Engineer: The site on this DinB family protein from Pinibacter mixes polar histidines and charged loops with aromatic and greasy patches. How does a nanobody satisfy both kinds of chemistry in so little space?

The target sequence is: MALNKAIIAELEHEAAGTRRVLNNLPEENLSWRPHEKSYTISYLAQHITQLPVWVVMTIKHPELDLSKGFDRKMAENKADILELFEEHLATAKDVLQNVTDEEMEEKWTLRNGDNVMFTLPRKIVLRYMVLNHIVHHRGQLTVYLRLLNIPVPGLYGPSADEK

The starting nanobody is: EVKLVESGGGLVQPGGSLRLSCAASGSFARFDKMGWYRQTPGKQRDLVADITDDGSTNYGDSVKGRFTISRDNTKNTVYLQMNSLKPEDTAVYYCYGMLDGFDMYWGQGTQVTVSS

Co-folded model of the target and the binder:
């Protein structure tokens, strides 16, 4: 299977679970966090909506320079979080449609001005910064839901709140 | 929302000292790394110093030994003590904070001018 098709299939599968978790976010409690050193629900959810944007930055450019800044589309409520996630996901999938395996093997650089943070093959950047990252932060949100006594959707099988 | 606010810039004579502060506000965890970049007109931003939440520091070569970075994690604030200032230290100093290893936030900058 071509690398781009495998990544699109995985992204679609993980997005379905992610959408279920985002749909259960507590609208009246988005600022909640379990500890003063923890991220809030709103930050985690917002951050998750931004992770698919990294597909565009990774595929369409040879590098990203954090020192140049960039505009972010931000969401302040649950409905906008869900809408923004779908928008960014759709764009990420579109960008991936025509990427070759050769392009996936090419090196890509993240830097902050003159400070090179890393240089890695694009396929590795997508694995770590997008796919694994979505799952990681989604996992944090499922624990938050449980602590707030909100039903947790099943992801790789039914949860205790299902069936 | 996340906001970084710098203070402490200004005009100082060569050999003088300044202390910069940057306080972060917003509904988030503390930054993994905070620090300072500086920029002169027509050039890229250069690293001045940064510090991780566990206290590991990094300095640009031109400021090593003269500048000291520190942070107060309870106030989500980073400080830059600048000693033995030189005319070449004249720049806009930008505070930054990093979350989740790469999610970068910047302040608006504060001018430091070293001149007699």
């Amino acid at each position: 299977m071509a690398l781009n098709k495998a990544i699109i299939a995985e992204l679609e599968h993980e997005a379905a679970g992610t959408r279920r978790v985002l749909n259960n976010l507590p609208e009246e409690n988005l600022s909640w966090r379990p500890h003063e050193k923890s991220y809030t629900i709103s930050y985690l959810a917002q951050h998750i909506t931004q992770l698919p944007v990294w597909v565009v930055m990774t595929i369409k450019h040879p590098e990203l320079d954090l020192s140049k800044g960039f505009d972010r589309k931000m969401a302040e409520n649950k409905a906008d979080i869900l809408e923004l996630f779908e928008e960014h996901l759709a764009t990420a999938k579109d960008v991936l449609q025509n990427v070759t395996d050769e392009e996936m093997e090419e090196k890509w650089t993240l830097r902050n001005g003159d400070n090179v943070m890393f240089t890695l093959p694009r396929k590795i950047v997508l694995r770590y910064m997008v796919l694994n990252h979505i799952v990681h932060h989604r996992g944090q949100l499922t624990v938050y839901l449980r602590l707030l006594n909100i039903p947790v959707p099943g992801l790789y099988g039914p949860s205790a709140d299902e069936k | 929302e996340v906001k970084l606010v710098e203070s402490g810039g200004g005009l100082v004579q060569p050999g003088g000292s300044l202390r910069l502060s940057c306080a972060a506000s917003g509904s988030f965890a503390r930054f993994d790394k905070m620090g300072w970049y500086r920029q002169t007109p027509g050039k890229q931003r250069d690293l001045v110093a940064d510090i991780t939440d566990d206290g590991s520091t990094n300095y640009g070569d031109s400021v090593k030994g003269r500048f000291t970075i520190s942070r107060d994690n309870t106030k989500n604030t980073v400080y830059l003590q600048m000693n033995s200032l030189k005319p070449e230290d004249t720049a806009v100093y930008y505070c930054y904070g990093m979350l989740d290893g790469f999610d970068m936030y910047w302040g608006q900058g504060t001018q430091v001018t070293v001149s007699s």

Analyst: It relies largely on CDR3, with help from CDR1 and the framework. Residues are numbered sequentially along each chain, not by an antibody scheme. Every structure and outcome here is a model's prediction, untested by experiment.

Engineer: Is L99M+D100P+D103Y+Y105V, all in CDR3, likely to strengthen binding?

Analyst: No, it probably weakens it greatly, and no reliable pose emerges. Originally, the binder's L99 rests against target Y43, and its D100 hydrogen-bonds to target Y39, H47, H133 and H137. Binder D103 forms a salt bridge with target R72, to which binder Y105 also hydrogen-bonds. Much polar chemistry goes at once, so no single swap can be blamed.

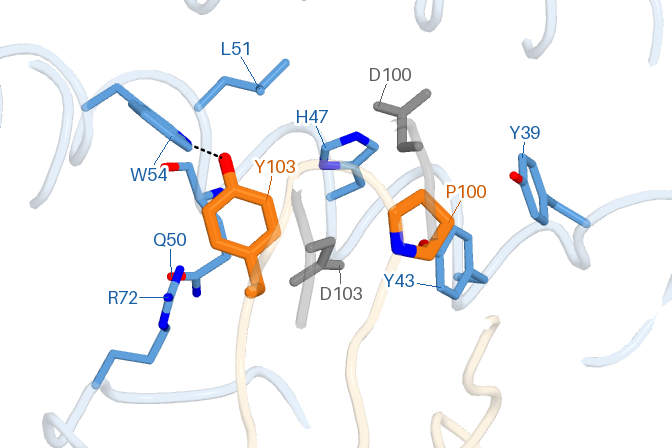
D103Y and D100P near target Y39, Y43, H47 and R72, with old side chains gray, new ones orange and target residues blue. Here and below, any dashes link polar atoms that lie close in one sampled model; the text counts only contacts that most of the models share.

Engineer: How does binding shift, if at all, with D100Y alone?

Analyst: It shifts sharply downward in the prediction, leaving the binder without a credible placement. The small aspartate reaches a cluster of target histidines, and a bulky, neutral tyrosine presumably fits poorly there.

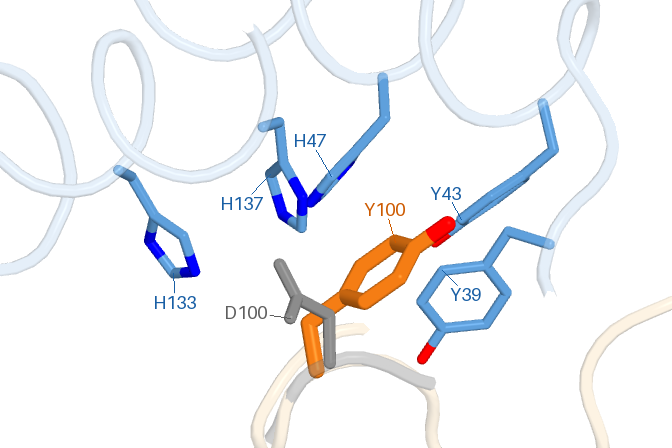
D100Y laid onto the earlier design's pose, beside target H47, H133 and H137.

Engineer: Could M104I, also in CDR3, weaken the interaction?

Analyst: Unlikely; it should strengthen it, so this variant becomes the working design. Isoleucine keeps methionine's contact with target L66 and its backbone hydrogen bond to target R72, while losing touch with target N112. The contacts don't explain the gain, though a stiffer, branched side chain may steady the loop.

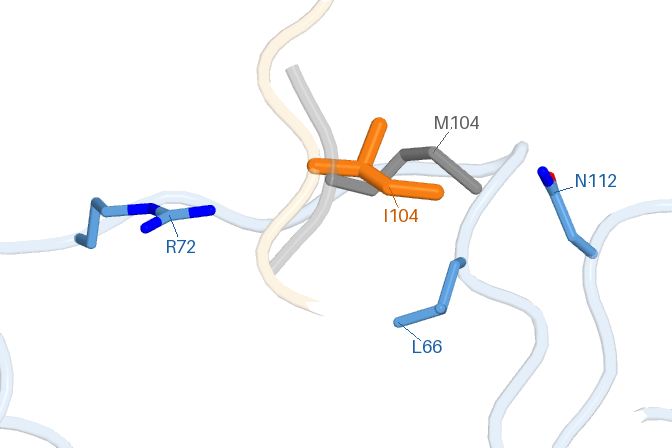
M104I among target L66, R72 and N112.

Engineer: Does I104D cost us anything?

Analyst: Yes, much of the predicted binding is lost, along with any dependable pose. Both methionine and isoleucine offer target L66 a hydrophobic partner. Aspartate would put a charge there, probably at a high price in shed water.

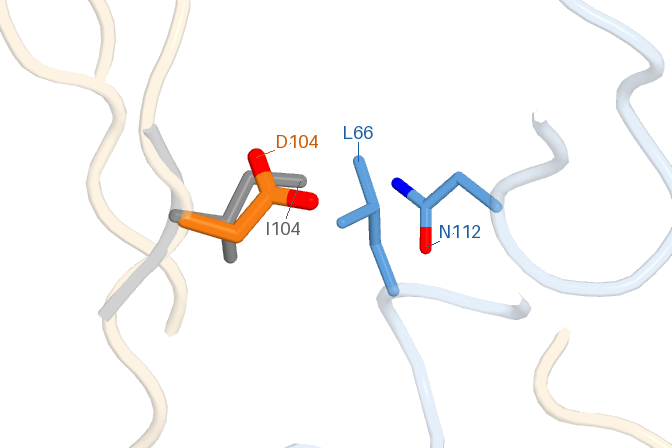
I104D laid onto the earlier design's pose, near target L66 and N112.

Engineer: Would D100Y, now on top of M104I, outcompete the working design?

Analyst: No, it is predicted to lose badly, again with no settled pose. The aspartate being replaced still bonds to the same target histidines, and isoleucine at binder position 104 apparently cannot compensate.

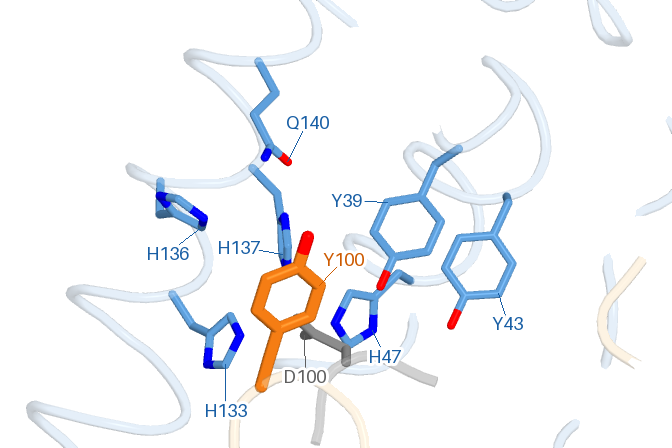
D100Y with target Y39, H47, H133, H136 and H137.

Engineer: Is F28N+D32N+D100T+Y105L likely to improve binding?

Analyst: No, it probably weakens it severely, and the complex becomes uncertain. In the working design's CDR1, F28 lies against target Y43 and M74, and D32 hydrogen-bonds to target Y39. This variant alters both, removes the acid facing the histidines and takes away the ring beside target R72. Their separate effects can't be untangled here.

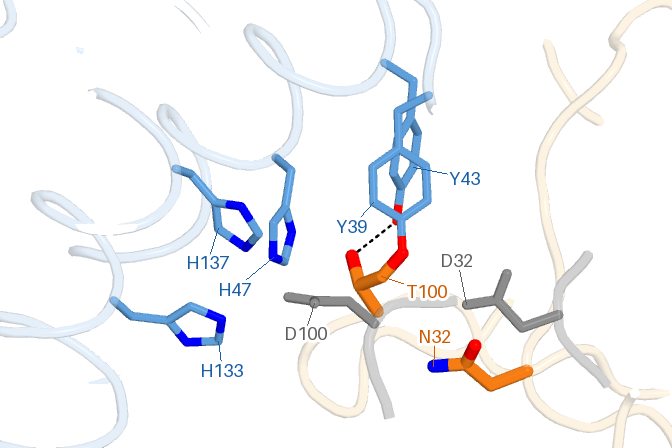
D100T and D32N near target Y39, Y43, H47, H133 and H137.

Engineer: Which way does binding move with just F28L?

Analyst: It hardly moves in the model, so the working design stands. Leucine keeps the contact with target Y43, drops target M74 and makes a backbone hydrogen bond to target R33. Binder A29 also settles against target Y39, and binder W106 against target N112. An aromatic ring seems optional at position 28.

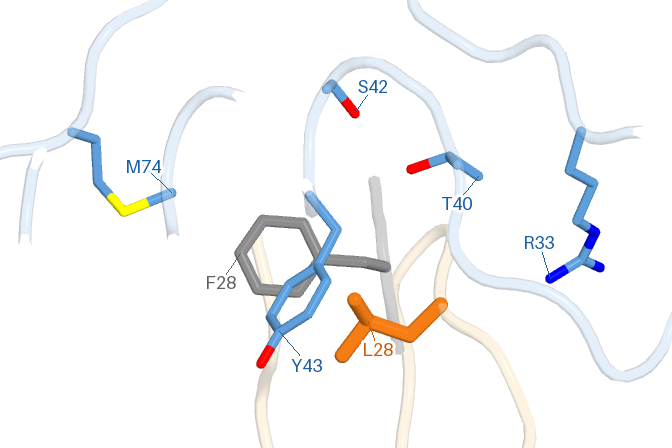
F28L with target R33, Y43 and M74.

Engineer: Could F28Y weaken the interaction?

Analyst: Unlikely; it should stay similar, and the swap is not kept. Tyrosine leaves target Y43 and M74 and only grazes target R33 and T40, while binder A29 again meets target Y39. That suggests phenylalanine's contacts contribute little or are easily replaced.

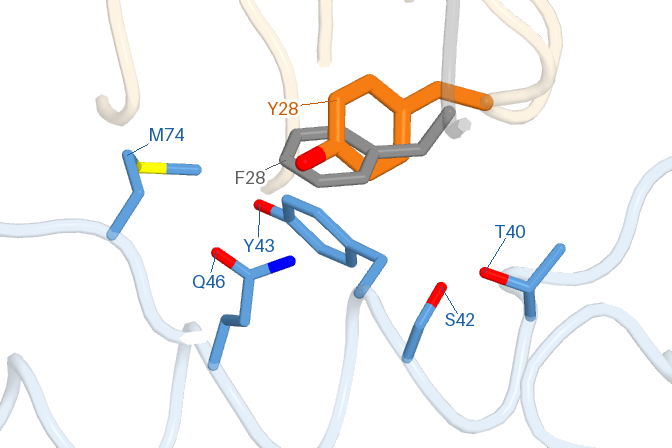
F28Y near target T40, Y43 and M74.

Engineer: Is there a cost to D32E+D53W+D100L+F102L?

Analyst: Yes, predicted binding falls and the variant is dropped, although it still has a pose. Binder E32 keeps the hydrogen bond to target Y39, and W53 in CDR2 leans on target K37, which aspartate only brushed. Binder L100 fits against target Y39, Y43, H47 and H137 but makes none of aspartate's hydrogen bonds. Binder L102 retains target W54 and M129, trading H47 and H133 for L110 and M117. Greasy contacts may be poor substitutes for polar ones around the histidines, but no swap is isolated.

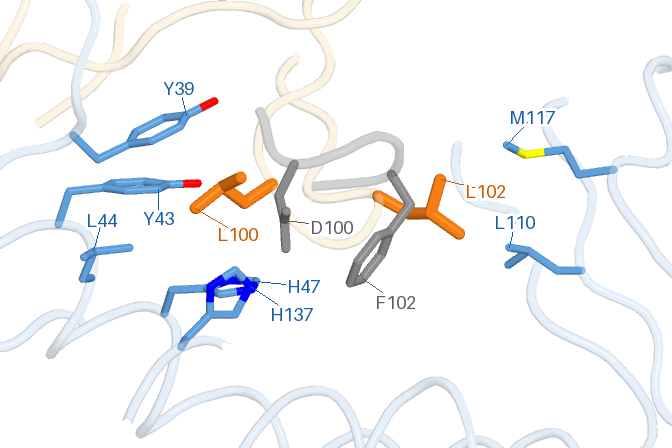
F102L and D100L with target Y39, H47, L110, M117 and H137.

Engineer: Would L99F beat the working design for the target?

Analyst: Plausibly not; the prediction has them evenly matched, so leucine stays. Both side chains sit against target Y39 and Y43, and the larger ring finds no new partner.

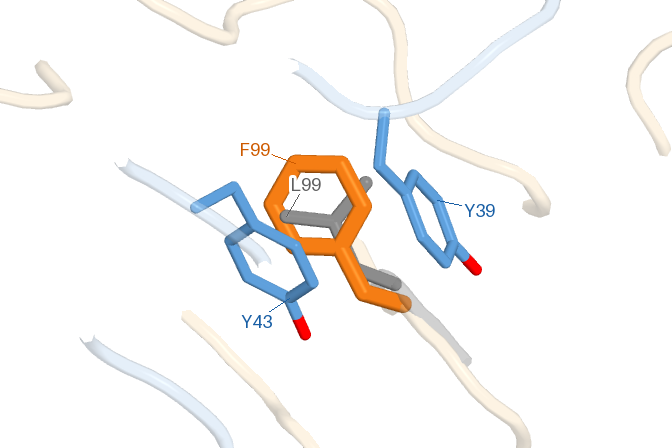
L99F beside target Y39 and Y43.

Engineer: Is D32E by itself likely to strengthen binding?

Analyst: No, it is probably neutral, and we keep aspartate. The longer glutamate loses the hydrogen bond to target Y39 and merely skims it. Meanwhile, binder F28 gains a backbone bond to target R33 and binder I104 reaches target N112. The bond to Y39 appears dispensable, or its loss is offset.

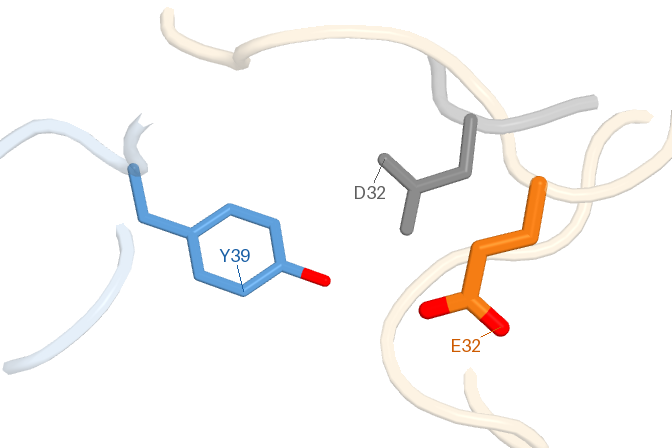
D32E next to target Y39.

Engineer: Does binding shift with S27R in CDR1?

Analyst: No appreciable shift is predicted, so serine remains. It only brushes target T40 and S42, and arginine likewise just grazes T40. Binder D103 picks up some contact with target Y43, but the new charge finds no partner at this edge of the site.

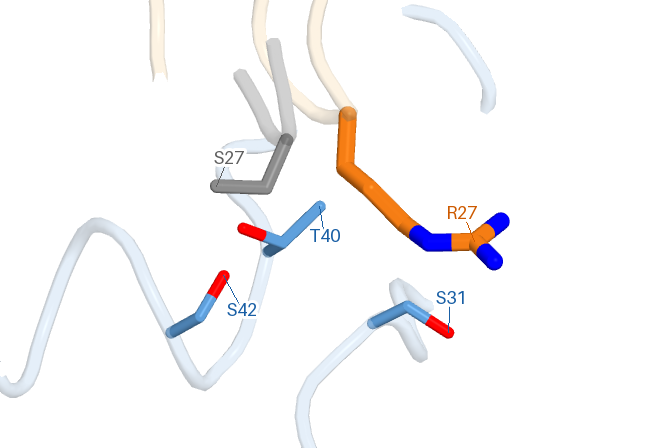
S27R near target S31, T40 and S42.

Engineer: Could L99N+F102R+D103P+Y105K weaken the interaction?

Analyst: Yes, it likely weakens it drastically, with no trustworthy docking left. Binder position 99 turns polar, and a charge replaces F102, which nestled against target W54 and M129. Proline removes the salt bridge to target R72, and lysine brings a like charge near that arginine. Any of these could contribute.

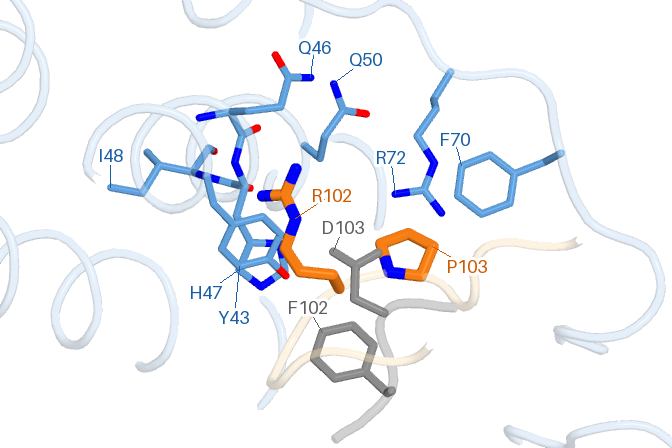
F102R and D103P laid onto the earlier design's pose, with target Y43, H47, F70 and R72.

Engineer: Does Y105L alone cost us binding?

Analyst: Yes, the predicted loss is large, and the binder finds no convincing position. Tyrosine both hydrogen-bonds to target R72 and lies against it. Leucine has neither the hydroxyl nor a flat aromatic face for the arginine's positive charge, so greasiness alone seems insufficient.

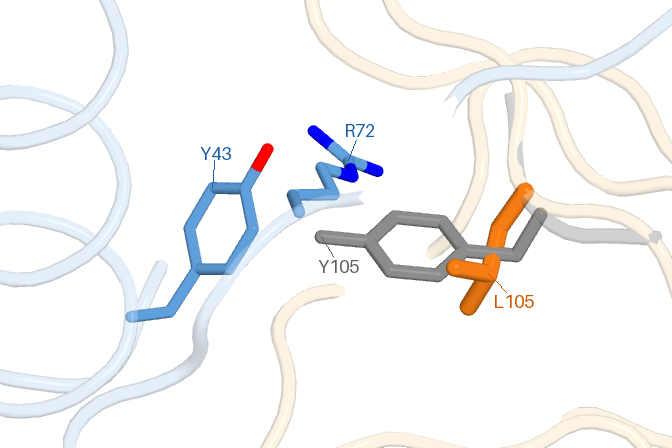
Y105L beside target Y43 and R72.

Engineer: Would Y105T outcompete the working design?

Analyst: No, it is expected to lose by a wide margin, also without a reliable pose. Threonine has a hydroxyl but is short and lacks a ring. That points to size or aromatic character as what suits target R72.

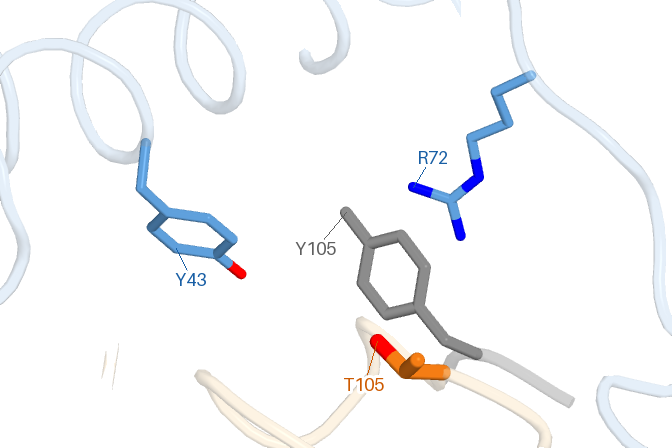
Y105T beside target Y43 and R72.

Engineer: Is L99N on its own likely to strengthen binding?

Analyst: Yes, likely, and it joins M104I in the working design. Asparagine stays against target Y39 and Y43 and adds a hydrogen bond to Y43, which neither leucine nor phenylalanine offers. The neighbors adjust too. Binder R30 bonds to the backbone of target K37, and binder D100 now bonds to target H47 through its backbone. Binder F102 leaves target H47 and H133 and meets L110. The gain may come from the new bond or from this resettling, and it shows how a useful swap can hide in a poorly scoring combination.

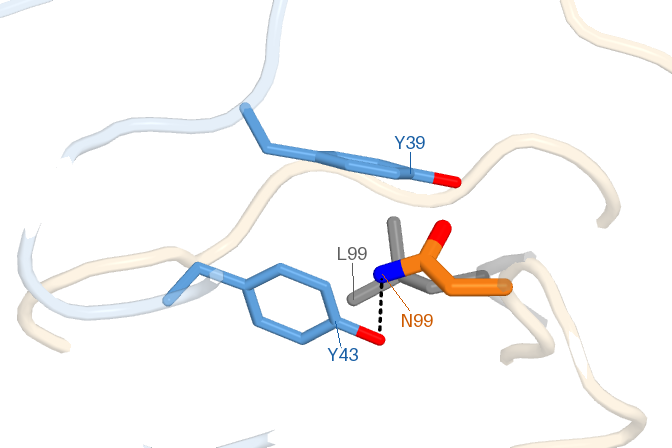
L99N beside target Y39 and Y43.

Engineer: How does binding shift with D50E+Y96I+D100E+Y105W?

Analyst: It shifts upward in the model, and all four swaps are carried forward. Binder E50 in CDR2 and I96 in CDR3 just graze target N115 and N112 respectively, where their predecessors had no steady contact. Binder E100 keeps the backbone bonds to target Y39 and H47 but loses those to H133 and H137, so these appear not to be indispensable. Binder W105 gives up the hydrogen bond to target R72 but lies against both R72 and Y43, which fits a preference for a ring.

In the framework, D46 and L47 gain contact with target D114, and L47 also with N115. Binder R45 loses a bond to target S67, and W106 its packing against target L66. No one swap can take the credit.

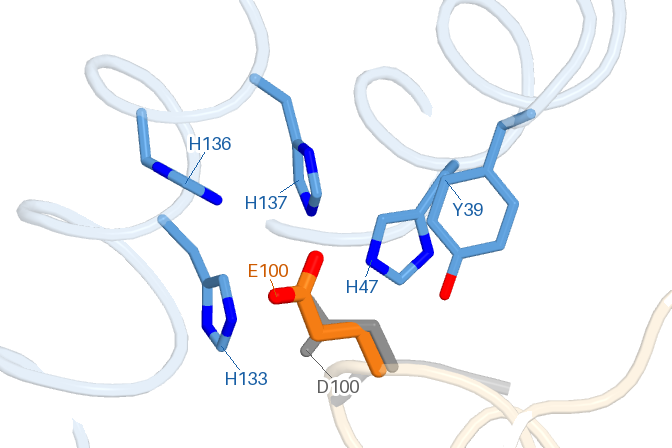
D100E with target Y39, H47, H133, H136 and H137.

Engineer: Which design comes out best overall?

Analyst: The one carrying D50E+Y96I+L99N+D100E+M104I+Y105W. It is predicted to bind far better than the start, with a confidently modelled interface.

Its sequence is: EVKLVESGGGLVQPGGSLRLSCAASGSFARFDKMGWYRQTPGKQRDLVAEITDDGSTNYGDSVKGRFTISRDNTKNTVYLQMNSLKPEDTAVYYCIGMNEGFDIWWGQGTQVTVSS

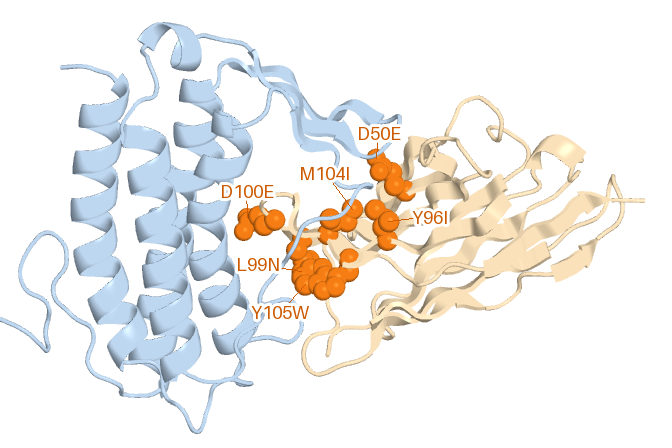
The whole final complex, with the target pale blue, the binder pale orange and side chains that differ from the start as orange spheres.

Engineer: So what does this target want from a binder?

Analyst: The predictions favor a CDR3 that pairs polar groups with well-placed hydrophobic ones. On the binder, they favor asparagine at 99 against target Y39 and Y43, an acid at 100 near target H47, a hydrophobic residue such as isoleucine at 104 against target L66, and an aromatic ring at 105 against target R72. The best design also retains F102 in the target's hydrophobic patch around W54 and M129, and D103 in its salt bridge with target R72, though neither is varied alone.

Binder framework residues Y37, Q44 through L47 and W106 extend the interface across target L66, S67 and R111 through N115. CDR1 positions 27, 28 and 32 tolerate the single swaps tried, without predicted benefit. The models argue against tyrosine at 100, aspartate at 104, leucine or threonine at 105, and stripping several of CDR3's polar contacts at once.